# Mutating a minibinder against a Dysgonomonas peroxiredoxin

The target is a thioredoxin-dependent peroxiredoxin from Dysgonomonas.

Target sequence: MINLSNLLNNLKYQISAKLPEHINKALADSIDDLRLNKIGESALQTGDTLPSFALSNTRGEIIEADAILKDNDRLIIAFFRGSWCPYCNLEMKALEKVLPQIKAKQTSLVTISPQVVEKNAEMSTETPFGFDILSDTDNKYAKELGIAFDLQDFVIPYYRQLGINLSEYNGNDDNSLPIPAVFVIDKNRTIIFSCIDVDYTKRVNIDELLNSL

Starting binder: MEEVVLLTKKQIKELMEIKKKLEGKLSKEEIIKALAKYLRDRGLLQVPPGEENVPVYVQIYESDNIFKKPVKVKDVKNLQELFDFVEKIYNQ

The predicted pose of the binder on its target:
Amino acid sequence: MINLSNLLNNLKYQISAKLPEHINKALADSIDDLRLNKIGESALQTGDTLPSFALSNTRGEIIEADAILKDNDRLIIAFFRGSWCPYCNLEMKALEKVLPQIKAKQTSLVTISPQVVEKNAEMSTETPFGFDILSDTDNKYAKELGIAFDLQDFVIPYYRQLGINLSEYNGNDDNSLPIPAVFVIDKNRTIIFSCIDVDYTKRVNIDELLNSL
Amino acid sequence: MEEVVLLTKKQIKELMEIKKKLEGKLSKEEIIKALAKYLRDRGLLQVPPGEENVPVYVQIYESDNIFKKPVKVKDVKNLQELFDFVEKIYNQ
Repeated sequence: MINLSNLLNNLKYQISAKLPEHINKALADSIDDLRLNKIGESALQTGDTLPSFALSNTRGEIIEADAILKDNDRLIIAFFRGSWCPYCNLEMKALEKVLPQIKAKQTSLVTISPQVVEKNAEMSTETPFGFDILSDTDNKYAKELGIAFDLQDFVIPYYRQLGINLSEYNGNDDNSLPIPAVFVIDKNRTIIFSCIDVDYTKRVNIDELLNSL
Repeated sequence: MEEVVLLTKKQIKELMEIKKKLEGKLSKEEIIKALAKYLRDRGLLQVPPGEENVPVYVQIYESDNIFKKPVKVKDVKNLQELFDFVEKIYNQ
């Protein structure tokens, strides 16, 4: 049984211990600011129809939601911020570990980030994932779902100080990121489960996700 | 995996220096406990003393900047395997 929440809390403690306090405060203020501005509250919700996508995987192949749903009863779509994000990397490892259980429930999994294909491909070099990692250029799909936001001006310098050059990963100068949301859709692309939280240090509960299938 | 441990190469060097000072003086199990204490004292290991047989996901970083890709990652079955992996990385 994977307890991703506990692993993420432990990771947060370890990261916070390595960062200067003013950076820890700026990162926390960034999350608080998103909550105060109700970012993600207009996102598509359970019962809504999710628009289809056609996005490139790490091999440059176009992956379409409707094509996946011809062969599967459900599709899990997990958004992540980028390969630079240690919380995202831990979530992807957790999803890989439960992928057999997902497949046993006639369900497929894709992950989506705003990163260019080459940066997504680097994530699978030593530890290939059994699910597609899709490139959402300019966050166009995340914007349609109501889960994209612009990174705040006050936190951008700290991302650069940490060595996170978003333009290098995403191939643009937008400084936009998705909420690392998870959706489950059925064959009609009706959302039957969603997890949306602007706090990027938190991710979906794996047992709740599996129980939704 | 029940534990995640983030280590920098500096911390790997410090762990191996502790191990070298204790070899020949302490048993293997006592050395593992000392290395685990080093990690706990720094918030790098959350498992309490006496619960050292837990699976660990280890991530190795070049520096304190953990927002770059880890140099190496590994699933290990317990703390003994954790420190065996640490030593392997140190000797490369």

Every structure and binding outcome here is computed, and nothing has been measured.

## Round 1: E52T and K69R

With E52T and K69R, the binder is predicted to hold the target more firmly. Binder loop position 52 makes no steady contact as either residue. In another loop, Arg69 keeps the lysine's hydrogen bond to the backbone of target Glu122 and also rests against Ser83, Glu122 and Met123. Its broad guanidinium group plausibly helps, though neither mutation is tested alone. Both enter the baseline.

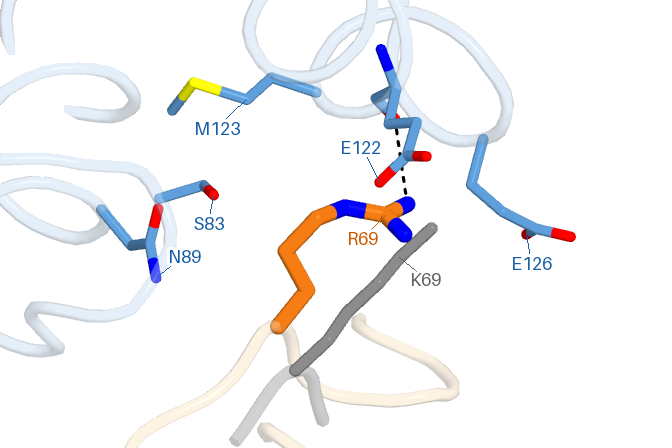
K69R near target Ser83, Glu122 and Met123, with the old side chain gray, the new one orange and target residues blue. Throughout, dashed lines are the polar contacts of just the one model drawn; the text follows the consensus of the predictions, so the two can differ.

## Round 2: L44N, Y57D and R69H

Predicted affinity drops with L44N, Y57D and R69H. Binder loop residue Leu44 lies against target Gln14, which asparagine only grazes. On the binder's second strand, Asp57 forms a salt bridge with target Lys93 but gives up the tyrosine's contact with Leu90. His69 engages target Met123 while letting go of Ser83 and Glu122. Lost packing may outweigh the new charge pair, and the baseline stays.

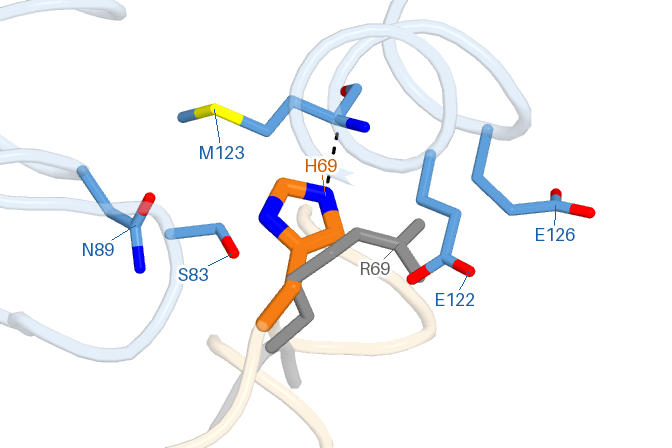
R69H with target Ser83, Glu122 and Met123 nearby.

## Round 3: M1V, L6Q and K68R

Put simply, M1V, L6Q and K68R make the modelled binder stick less tightly. At the binder's N terminus, valine loses methionine's contacts with target Leu7 and Lys93. On the first strand, Gln6 keeps the backbone hydrogen bond to target Gln14 but loses leucine's packing there. Loop residue Arg68 adds a hydrogen bond to the backbone of target Gly163, apparently too little to compensate. All three are dropped.

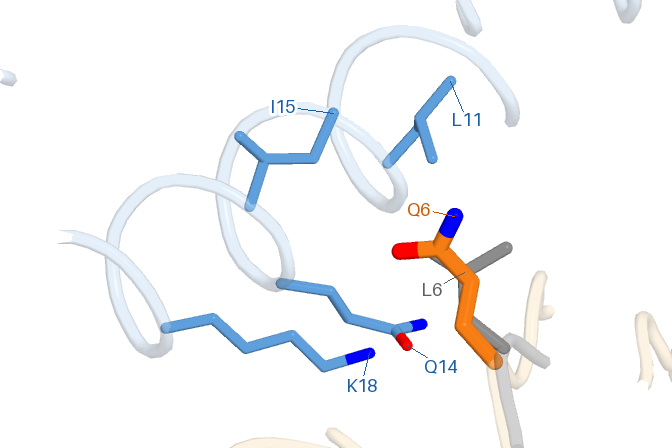
L6Q beside target Leu11, Gln14, Ile15 and Lys18.

## Round 4: M1Q

With M1Q, the predicted hold is weaker. Binder Gln1 leaves target Leu7 and Lys93 and merely brushes Asn6, although neighboring Glu2 gains a salt bridge to Lys93. Glutamine is about as long as methionine, so greasiness probably matters here as well as reach. Met1 stays.

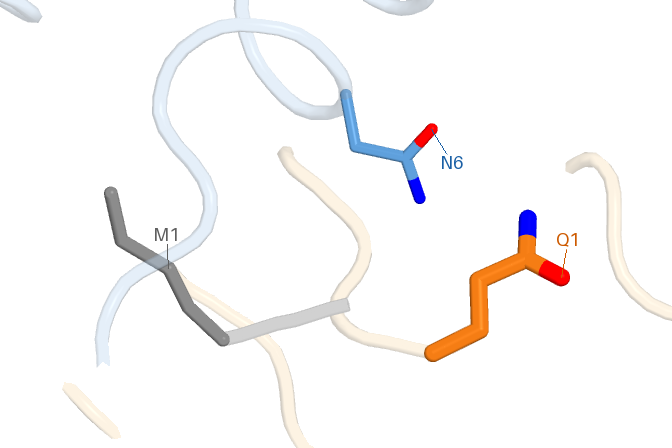
M1Q near target Asn6, with the old binder laid onto the new pose.

## Round 5: K33E

Computed affinity is about level with K33E. Neither side chain, on the binder's second helix, touches the target steadily, which likely explains why reversing the charge matters so little. The baseline keeps lysine.

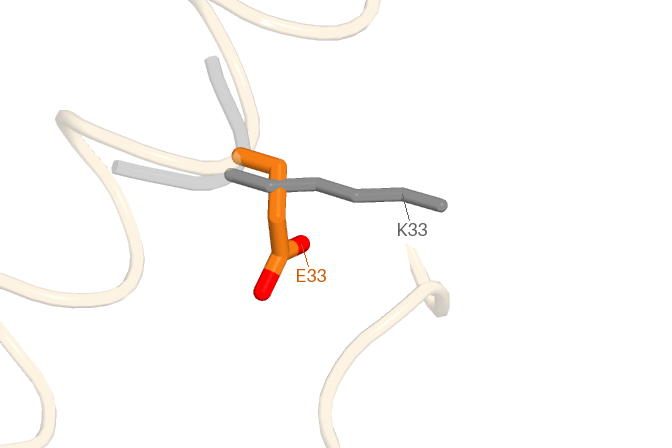
K33E, with no target residue close enough to draw.

## Round 6: E2Q

E2Q makes the binder stick less tightly in the prediction. Binder Glu2 only skims target Asn6 and Leu7. Gln2 settles against Leu7, but binder Met1 loses Leu7 and Lys93, and binder Phe67 loses Ile15. The new contact may come at Met1's expense, so Glu2 stays.

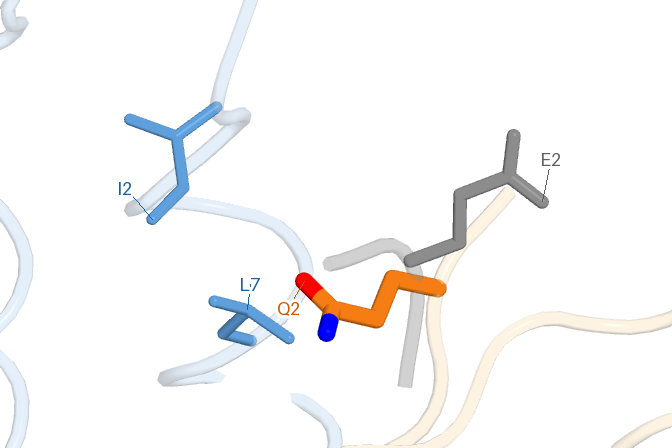
E2Q next to target Ile2 and Leu7.

## Round 7: R69G

With R69G, the binder is expected to grip less firmly. Glycine loses the hydrogen bond to target Glu122 and the packing against Glu122 and Met123, leaving a faint touch on Ser83. This isolated mutation suggests that the arginine side chain contributes, though glycine may also loosen the loop. Arg69 is retained.

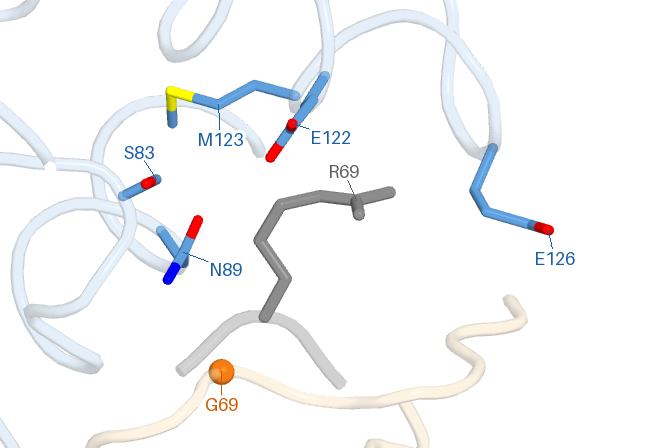
R69G facing target Ser83, Glu122 and Met123.

## Round 8: M1L, G43L and F67D

Predicted affinity falls sharply with M1L, G43L and F67D. The complex cannot be placed reliably, so the new contacts are unknown. In the baseline, binder Met1 touches target Leu7 and Lys93, and loop residue Gly43 sits at the edge of target Tyr13 and Gln14. Binder Phe67 nestles among target Ile15, Leu19, Pro86, Leu162 and Ile164. Putting a charge into that hydrophobic pocket is the likeliest cause, but the other mutations could contribute. None is kept.

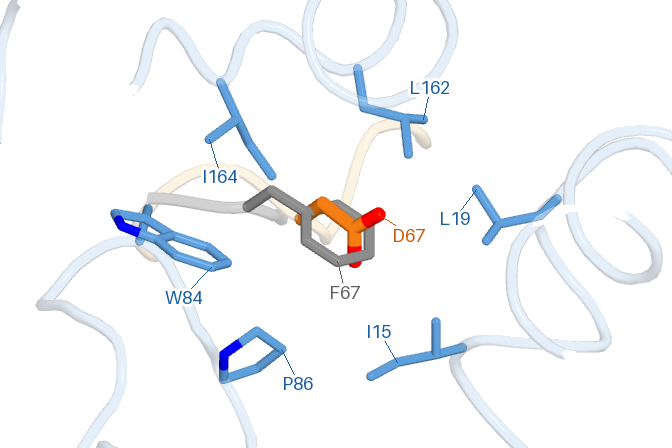
F67D with target Ile15, Leu19, Trp84, Pro86, Leu162 and Ile164.

## Round 9: I66V

In short, I66V makes the modelled binder stick more tightly. Both side chains at this binder loop position lie against target Ile15 and Lys18. Elsewhere, binder Met1 gains target Lys97 and binder Leu6 gains Lys18, while binder Arg69 loses Ser83. The smaller valine may let the binder seat differently, though its own contacts don't explain the gain. Val66 joins the baseline.

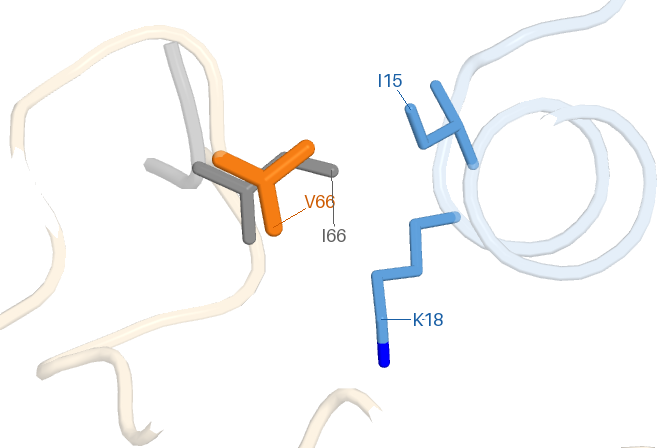
I66V against target Ile15 and Lys18.

## Round 10: V4I and I12V

With V4I and I12V, the predicted hold is about as firm as before. On the binder's first strand, Ile4 trades target Leu7 for Leu90, keeping Asn10, Leu11 and the backbone hydrogen bond to Gln14. Position 12, in the binder's first helix, has no steady contact either way. The baseline is unchanged.

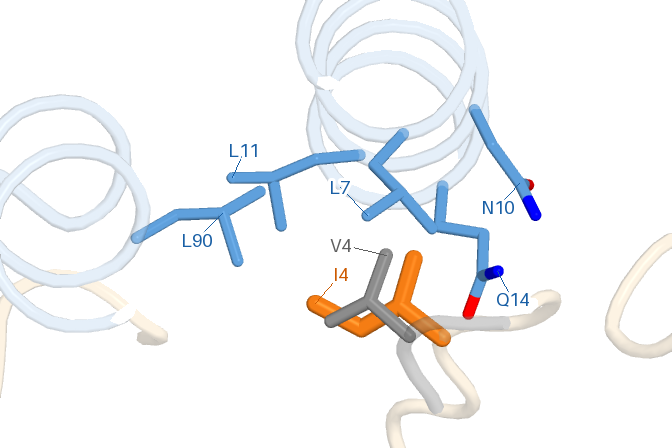
V4I among target Leu7, Asn10, Leu11, Gln14 and Leu90.

## Round 11: V4I

Computed affinity stays roughly flat with V4I alone. Binder Ile4 keeps all of valine's contacts and adds target Leu90, while binder Met1 loses Ala94 and Lys97. The gain and losses may cancel, and the baseline keeps valine.

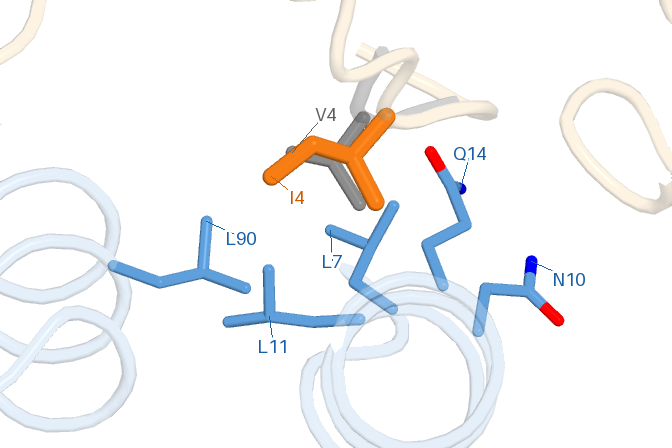
V4I with target Leu7, Asn10, Leu11, Gln14 and Leu90.

## Round 12: V73H

V73H leaves the binder sticking about as before in the model. On the binder's third strand, valine has no steady contact, and histidine just reaches target Glu126 and Thr127. Binder Arg69 swaps its Glu122 contacts for a salt bridge with target Glu126, perhaps an even trade. Val73 stays.

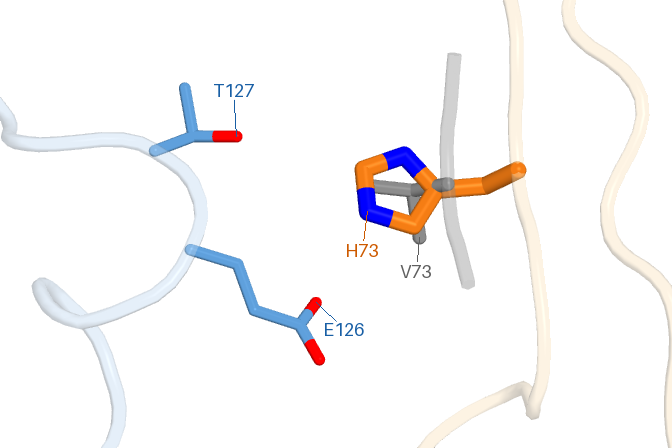
V73H near target Glu126 and Thr127.

## Round 13: V4I, K33E and I89V

With V4I, K33E and I89V, the binder is predicted to hold on more firmly. Binder Ile4 again adds target Leu90, while Glu33 and third-helix position 89 have no steady target contact, just as before. V4I and K33E were each neutral alone, so I89V or the combination may be responsible, but the contacts don't show how. All three enter the baseline.

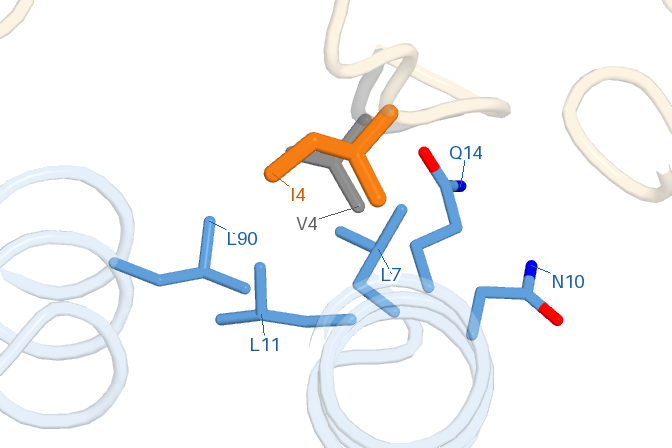
V4I surrounded by target Leu7, Asn10, Leu11, Gln14 and Leu90.

## Round 14: P70R

Predicted affinity plunges with P70R. Binder loop residue Pro70 has no steady target contact, and arginine only grazes target Asn89 and Glu126. Binder Asp64 also loses target Lys18. Those changes seem small for such a drop, so proline's rigidity may be shaping the loop that carries Phe67 and Arg69. Pro70 stays.

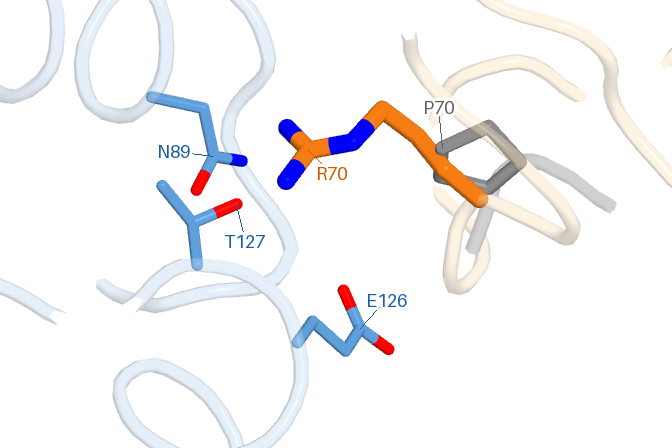
P70R near target Asn89, Glu126 and Thr127.

## Round 15: Q46H, F67I and R69P

Put simply, Q46H, F67I and R69P make the modelled binder stick far less tightly. Binder loop residue His46 hydrogen-bonds to target Asn10, which glutamine hardly reached. Ile67 stays in the hydrophobic pocket but loses target Ile15, and Pro69 forfeits arginine's salt bridges with target Glu122 and Glu126. Either loss could matter, and none of the mutations is kept.

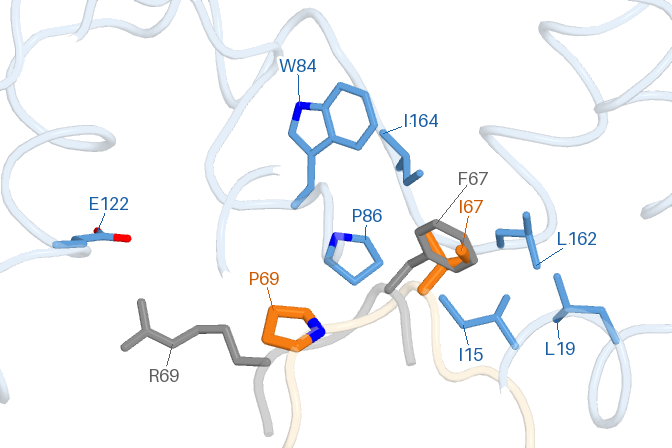
F67I and R69P with target Ile15, Leu19, Pro86, Glu122, Leu162 and Ile164.

## What this target wants

The best design comes from round 13 and carries V4I, K33E, E52T, I66V, K69R and I89V. It is predicted to bind far better than the starting binder, with a confidently modelled interface.

Final binder: MEEIVLLTKKQIKELMEIKKKLEGKLSKEEIIEALAKYLRDRGLLQVPPGETNVPVYVQIYESDNVFKRPVKVKDVKNLQELFDFVEKVYNQ

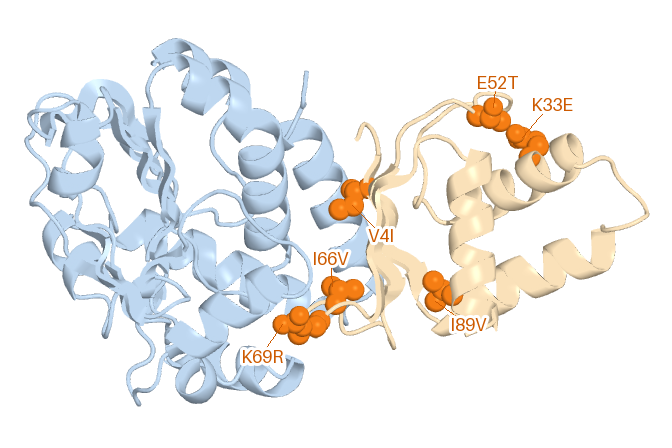
The final complex, with the target pale blue, the binder pale orange and side chains that differ from the start as orange spheres.

The predictions favor hydrophobic side chains along the binder's N terminus and first strand. Met1 covers target Leu7, Leu90 and Lys93, while isoleucine or valine at 4 and Leu6 meet target Leu11 and make backbone hydrogen bonds to Gln14.

In the binder's main contact loop, they favor a compact Val66 against target Ile15 and Lys18, and aromatic Phe67 in the pocket of Ile15, Leu19, Pro86, Leu162 and Ile164. Long, positive Arg69 suits target Glu122 and Glu126, with rigid Pro70 beside it. Binder Tyr57 and Asp75 complete the interface at target Lys93, through packing and a salt bridge.

The predictions disfavor glutamine at binder positions 1 and 2, glycine at 69 and arginine at 70. Replacing Phe67 or making Leu6, Leu44 or Tyr57 polar also looks risky, though that evidence comes only from combined mutations.